Designing a minibinder against glycine cleavage system H protein

The target is the glycine cleavage system H protein of Escherichia coli: MSNVPAELKYSKEHEWLRKEADGTYTVGITEHAQELLGDMVFVDLPEVGATVSAGDDCAVAESVKAASDIYAPVSGEIVAVNDALSDSPELVNSEPYAGGWIFKIKASDESELESLLDATAYEALLEDE

The starting binder is: SERERIKRLLFKKFKKSYRKKYKAFKAYLRRKFPGPGNIKKRKKERKAFRKKFRKSLEALLAFLAQ

Predicted structure:
């Protein structure tokens, strides 16, 4: 059973979203997603300053099994990326909700958060998969 | 086994080499296609780089499976 932290929001594409004290949102992939992908070899990070719309591919996780797009859960501007993943992409596997975060976004439309899943809804999605 | 140790070493070196090449490639793209107006262009170029990387990785994994 994959860990699904209660305080996060989730997309149907297995991204998680955490609201930070400064009002920005941190984005990564779930423990379930990293289990499916297997060992991470490479992460293609977005550029700081890029503007994205919800559903846009903005990063890529390259594992031994597959290349998988990472989609923006909400529209906004990329304000930070996790440069540690350049040398240590395995953090996505070992610490998906902590050191394995991928990018931070300043949301341009906070109402889009209402389309995301809470932890209970995401757990239900995983059981139906 | 000595064979399995060598395989893990080769894979580790492959990963490090590719990450170094990618960092250099990103720096090259910022010089060749500078500024925020080129974010989409640089993204397209990184995609082409990833396609070549994927082919090299698959070839290495097939070799290591022997």

Every structure and outcome here is predicted by a model, and none has been measured in an experiment.

Does the binder gain or lose affinity with alanine in place of Lys13?

Prediction: Neither; affinity is expected to hold. This position on the binder's first helix makes no lasting contact with either side chain, so there is probably little to lose. The starting design remains the parent, the best so far, on which the next trial builds.

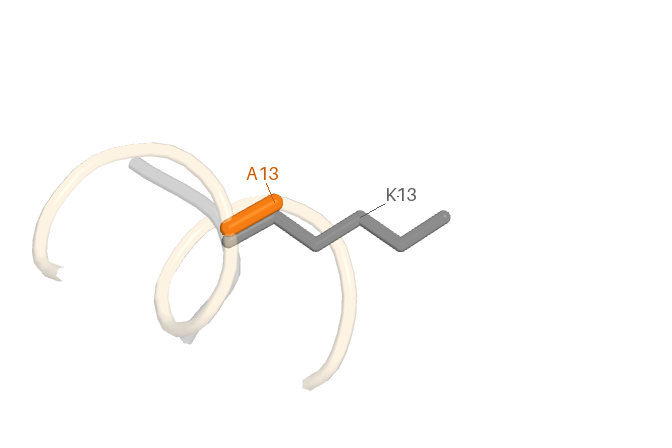
Alanine (orange) in place of binder Lys13 (gray), with no target residue near enough to appear in blue. Throughout, dashed lines are the polar contacts of just the one model drawn; the description keeps to bonds found in a majority of the models.

Are leucine in place of Phe11 and alanine in place of Arg30, both on the first helix, likely to harm binding?

Prediction: No, they are likely neutral. Leucine gives up the ring's contact with target Val64, while position 30 stays out of the interface. That hydrophobic contact seems dispensable here, and the parent stays.

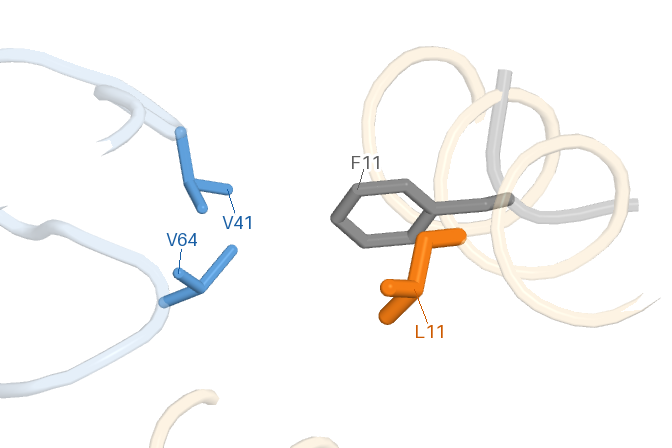
Leucine in place of binder Phe11, beside target Val41 and Val64.

Is a binder with histidine in place of Lys43 and arginine in place of Phe53, on the second helix, likely to gain or lose affinity?

Prediction: It likely loses affinity. Histidine hydrogen-bonds to target Asp57 and meets target Cys58, but lacks lysine's salt bridge to Asp57. Arginine loses phenylalanine's packing against target Val41 and Glu62. Either loss could be responsible, and neither change is kept.

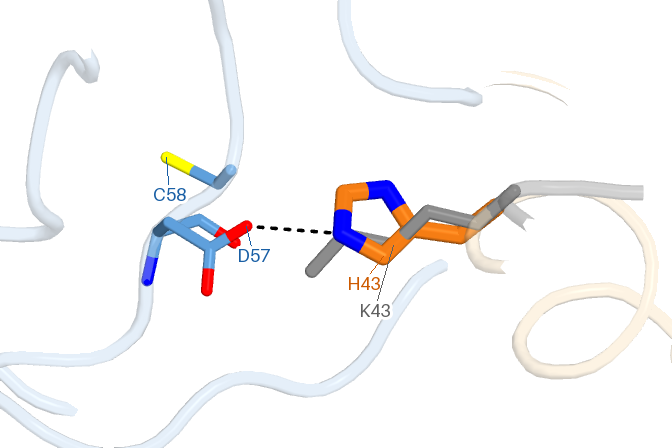
Histidine in place of binder Lys43, beside target Asp57 and Cys58.

How do alanine in place of Ser17 and lysine in place of Ile39 affect binding?

Prediction: Negative, and by a large computed margin. Binder position 17 has no stable contact either way. On the second helix, Ile39 rests against target Ala50, whereas lysine only grazes target Gly55. The binder shifts, and its Arg19 loses a hydrogen bond to the backbone of target Val41. This trial cannot divide the blame, and the parent stands.

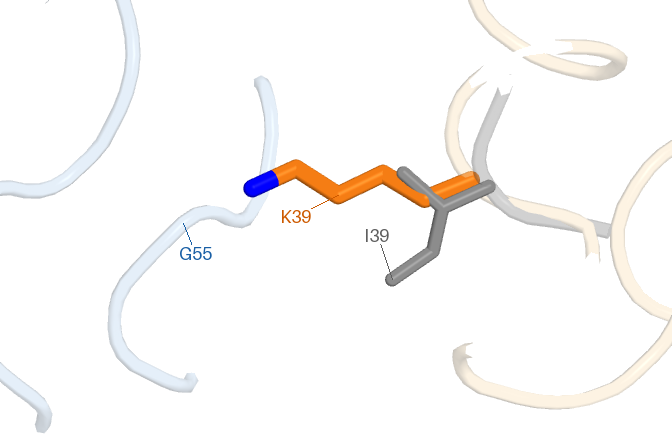
Lysine in place of binder Ile39 near target Gly55, with the old binder laid onto the new pose.

What happens to binding with leucine in place of Phe25?

Prediction: It likely stays put. Neither side chain engages the target from this first-helix position, and both are hydrophobic, which may make the exchange easy to absorb. The parent is unchanged.

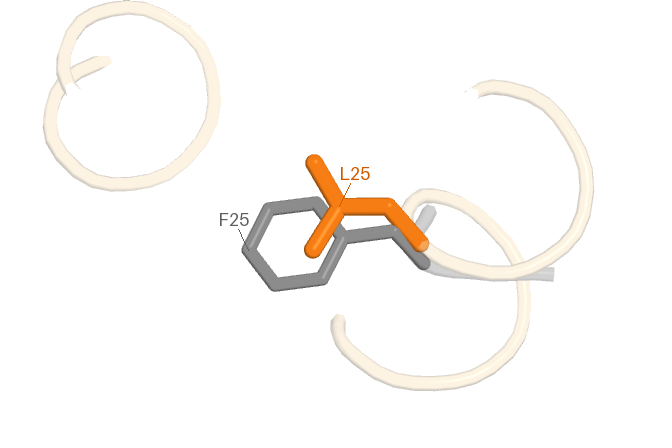
Leucine in place of binder Phe25, with no target residue close enough to draw.

Does the binder gain or lose affinity with lysine in place of Arg46 and valine in place of Leu61, both on the second helix?

Prediction: It is expected to lose a great deal. Arg46 forms salt bridges with target Asp44 and Glu47, but lysine keeps only Asp44. Arginine's broad charged group plausibly spans these acids better. Valine also loses leucine's faint touch on target Val64, and binder Lys23 parts from target Asp87, so the cause is not isolated. Both changes are dropped.

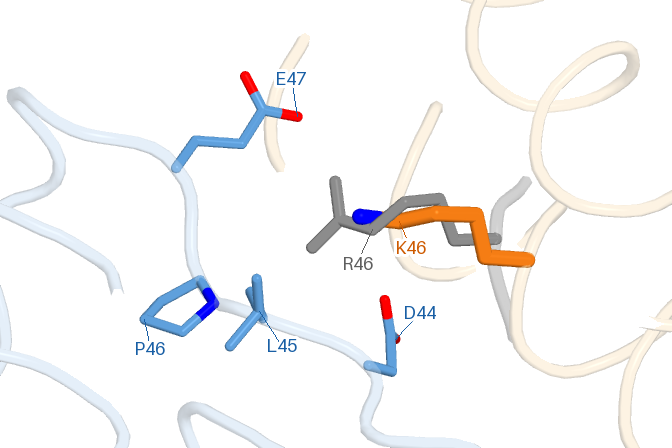
Lysine in place of binder Arg46, beside target Asp44 through Glu47.

Are glutamine in place of Tyr18 and tyrosine in place of Ile39 likely to harm binding?

Prediction: Yes, they are likely slightly harmful. Position 18, on the first helix, has no settled contact before or after. The new tyrosine keeps target Ala50 and also reaches target Glu47, so the contacts do not explain the decline. The parent remains.

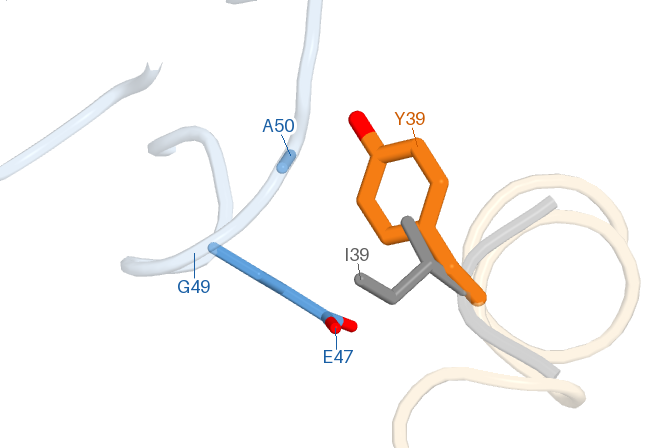
Tyrosine in place of binder Ile39, beside target Glu47, Gly49 and Ala50.

Is a binder with phenylalanine in place of Tyr22 likely to gain or lose affinity?

Prediction: It likely gains affinity. From the first helix, tyrosine lies against target Phe42 and hydrogen-bonds to target Asp44. Phenylalanine, lacking the hydroxyl, packs against both, and binder Arg46 now presses against Asp44 too. A buried hydroxyl must give up its water, and this hydrogen bond perhaps does not repay the cost. This variant becomes the parent.

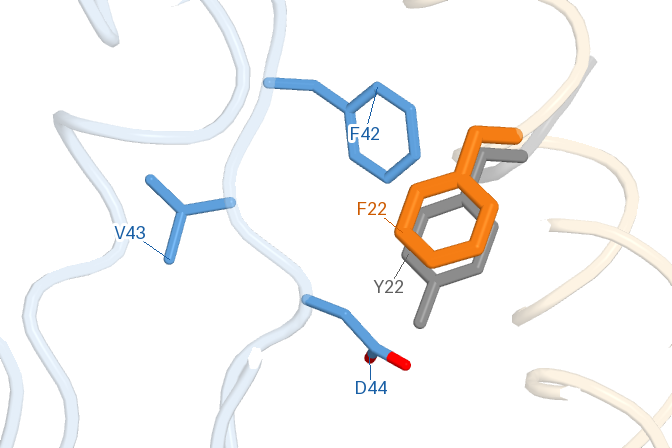
Phenylalanine in place of binder Tyr22, beside target Phe42, Val43 and Asp44.

How does lysine in place of Ile39, on its own, affect binding?

Prediction: Negative, though the modelled loss is slight. Isoleucine's packing against target Ala50 gives way to glancing contacts with target Glu47, Ala50 and Thr51. A flexible, charged side chain seems to sit less well on this small patch, so the parent keeps isoleucine.

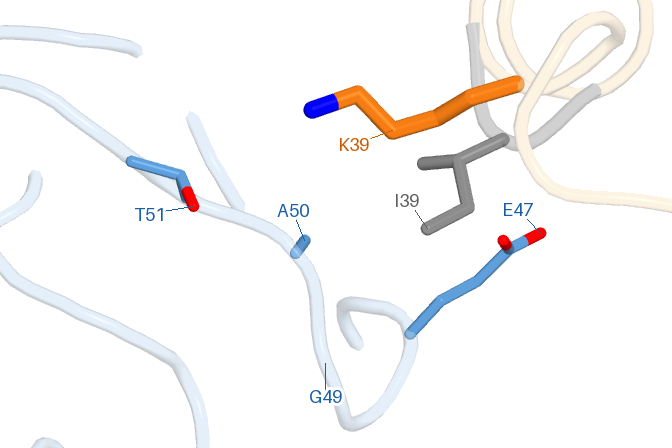
Lysine in place of binder Ile39, beside target Glu47, Gly49, Ala50 and Thr51.

What happens to binding with asparagine in place of Phe53 and tyrosine in place of Arg54?

Prediction: It likely goes down. Small, polar asparagine loses the ring's contacts with target Val41, Phe42 and Glu62. Next door, tyrosine preserves hydrogen bonds to the backbone of target Ser63 and Ala66 but cannot form arginine's salt bridge with Glu62. Both losses may matter, and the parent stays.

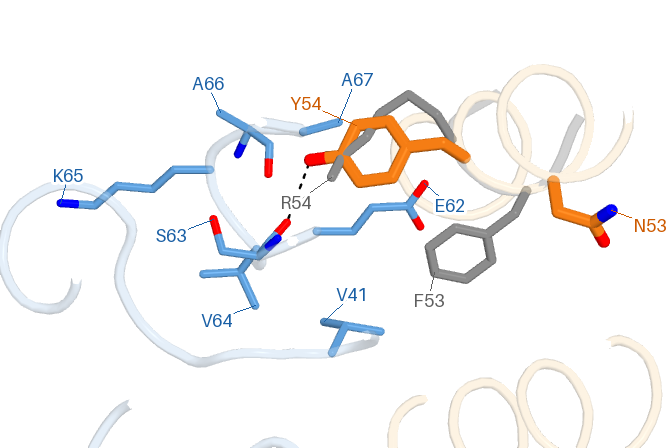
Asparagine in place of binder Phe53 and tyrosine in place of Arg54, beside target Val41 and Glu62 through Ala67.

Does the binder gain or lose affinity with leucine in place of Lys15 and lysine in place of Pro36?

Prediction: It is expected to gain slightly. On the first helix, leucine meets target Val41 as lysine does, but is arguably a better match for a nonpolar partner. In the binder's loop, the new lysine brushes target Gly49, where proline has no lasting contact. Either could help, and both enter the new parent.

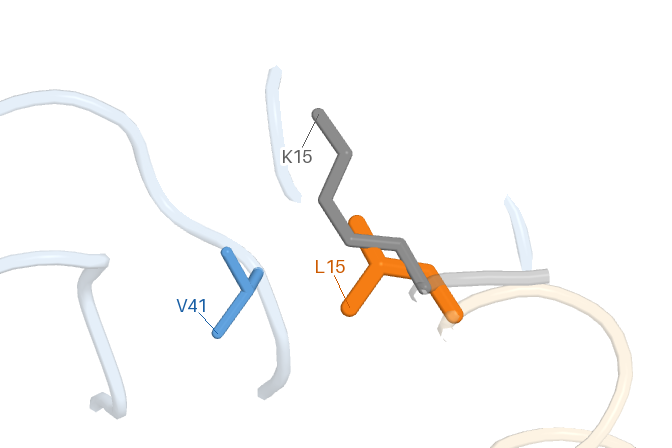
Leucine in place of binder Lys15, beside target Val41.

Are threonine in place of Lys43 and histidine in place of Arg46 likely to harm binding?

Prediction: Yes, they are likely harmful. Threonine lets go of target Asp57. Histidine hydrogen-bonds to target Asp44, but the salt bridges to Asp44 and Glu47 disappear. Shorter, largely uncharged side chains seem ill suited to these acids, even though binder Lys36 now pairs with target Glu77. Neither change is kept.

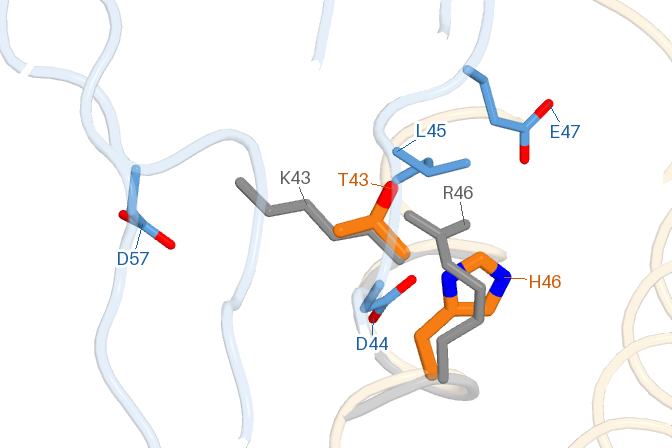
Threonine in place of binder Lys43 and histidine in place of Arg46, beside target Asp44, Glu47 and Asp57.

Is a binder with glutamate in place of Arg54 likely to gain or lose affinity?

Prediction: It likely loses affinity, and heavily. Arginine pairs with target Glu62 and hydrogen-bonds to the backbone of target Ser63, Val64 and Ala66. Glutamate cannot donate those bonds and would presumably repel Glu62. The variant cannot be placed reliably on the target, so its contacts are unknown. The parent stands.

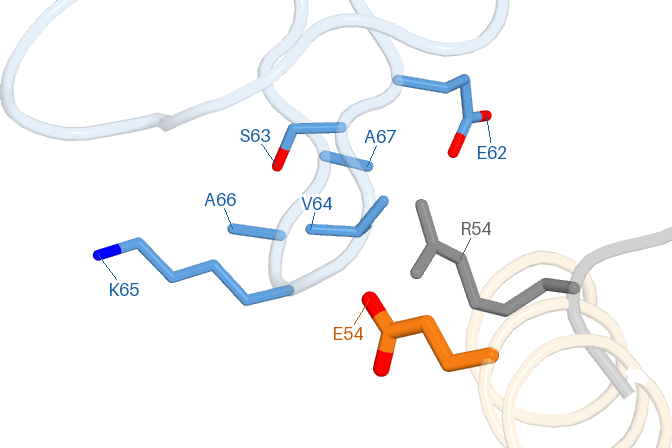
Glutamate in place of binder Arg54, with target Glu62 through Ala67.

How do glutamate in place of Tyr18 and lysine in place of Ala48 affect binding?

Prediction: Positive, as computed. In this parent Tyr18 lies against target Phe42, which glutamate only skims, and position 48 on the second helix has no stable contact either way. The contacts do not explain the gain, and neither change can take sole credit. Both pass into the new parent.

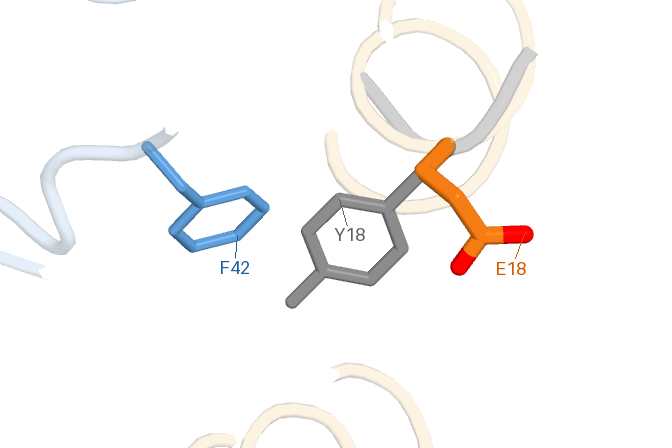
Glutamate in place of binder Tyr18, beside target Phe42.

What happens to binding with lysine in place of Arg42 and leucine in place of Arg50, both on the second helix?

Prediction: It likely goes down. Lysine retains the salt bridge to target Glu47. Leucine still packs against target Phe42, Asp44 and Val60, but forfeits the salt bridges to target Asp44 and Glu62. The lost charge at position 50 is the likelier cause, though it is not tested alone. The parent stays.

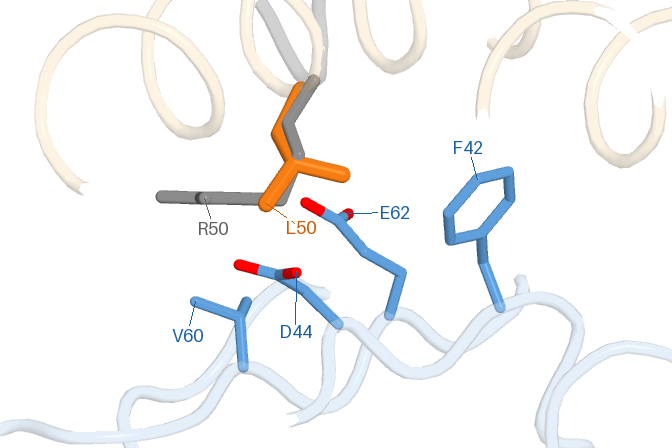
Leucine in place of binder Arg50, beside target Phe42, Asp44, Val60 and Glu62.

Does the binder gain or lose affinity with serine in place of Lys23 and methionine in place of Ile39?

Prediction: Neither; modelled affinity is about the same. Serine, on the first helix, loses the salt bridge to target Asp87, while methionine keeps target Ala50 and adds target Glu47 and Gly49. The effects may cancel, or both may be small. The parent is retained.

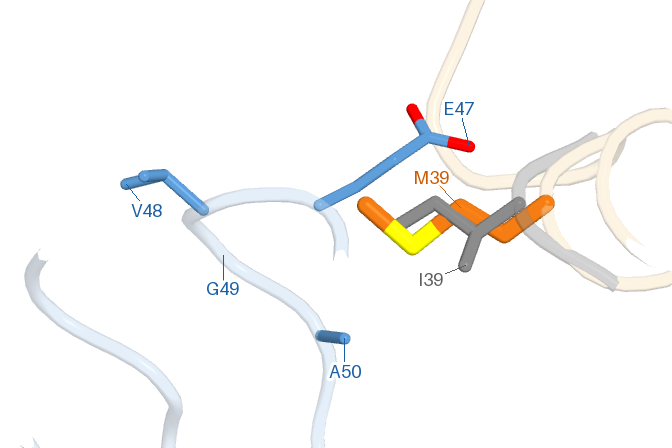
Methionine in place of binder Ile39, beside target Glu47 through Ala50.

Are isoleucine in place of Arg19 and alanine in place of Gly37 likely to harm binding?

Prediction: Yes, they are likely harmful. From the first helix, Arg19 hydrogen-bonds to the backbone of target Val41 and leans on target Pro89. Isoleucine's side chain cannot make that bond and merely grazes target Val41, Phe42 and Ser86. Position 37 stays out of the interface, although losing glycine could strain the binder's loop. Neither change is kept.

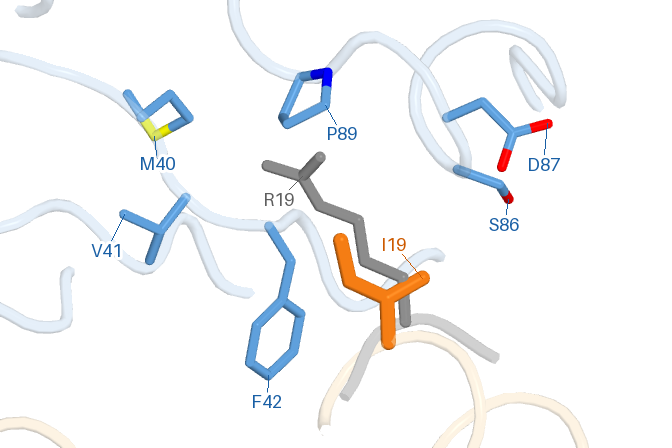
Isoleucine in place of binder Arg19, beside target Val41, Phe42, Ser86 and Pro89.

The best design overall carries leucine in place of Lys15, glutamate in place of Tyr18, phenylalanine in place of Tyr22, lysine in place of Pro36 and lysine in place of Ala48. It is predicted to bind far better than the start, with a confidently modelled interface.

Its sequence is: SERERIKRLLFKKFLKSERKKFKAFKAYLRRKFPGKGNIKKRKKERKKFRKKFRKSLEALLAFLAQ

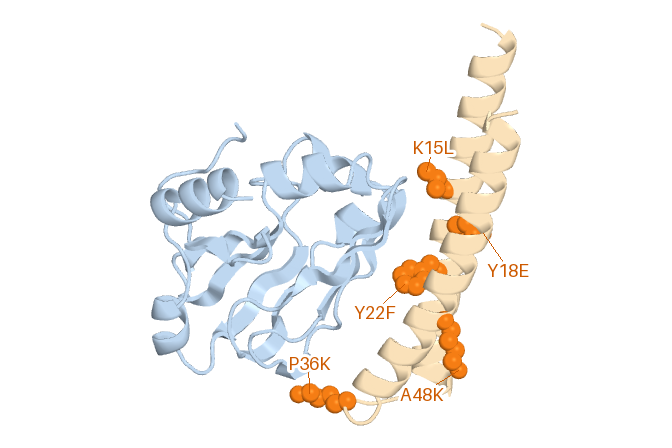
The final complex, with the target pale blue, the binder pale orange and side chains that differ from the start as orange spheres.

What, then, does this target want from a binder? The predictions favor long, positively charged side chains along the second helix: Arg42 for target Glu47, Lys43 for target Asp57, Arg46 for target Asp44 and Glu47, and Arg50 for target Asp44 and Glu62. Binder Arg54, which engages both Glu62 and the neighbouring target backbone, is the only one of these changed on its own.

They also favor hydrophobic cover for target Val41 and Phe42, supplied by binder Leu15, Phe22, Phe49 and Phe53, with phenylalanine preferred to tyrosine at position 22. Nearby they favor keeping binder Arg19 as a hydrogen-bond donor, and at position 39 a nonpolar side chain such as isoleucine or methionine against target Ala50. They weigh against reversing the charge at binder position 54 and, less certainly because those changes come in pairs, against shortening or neutralizing positions 19, 43, 46 and 50 or making position 53 polar.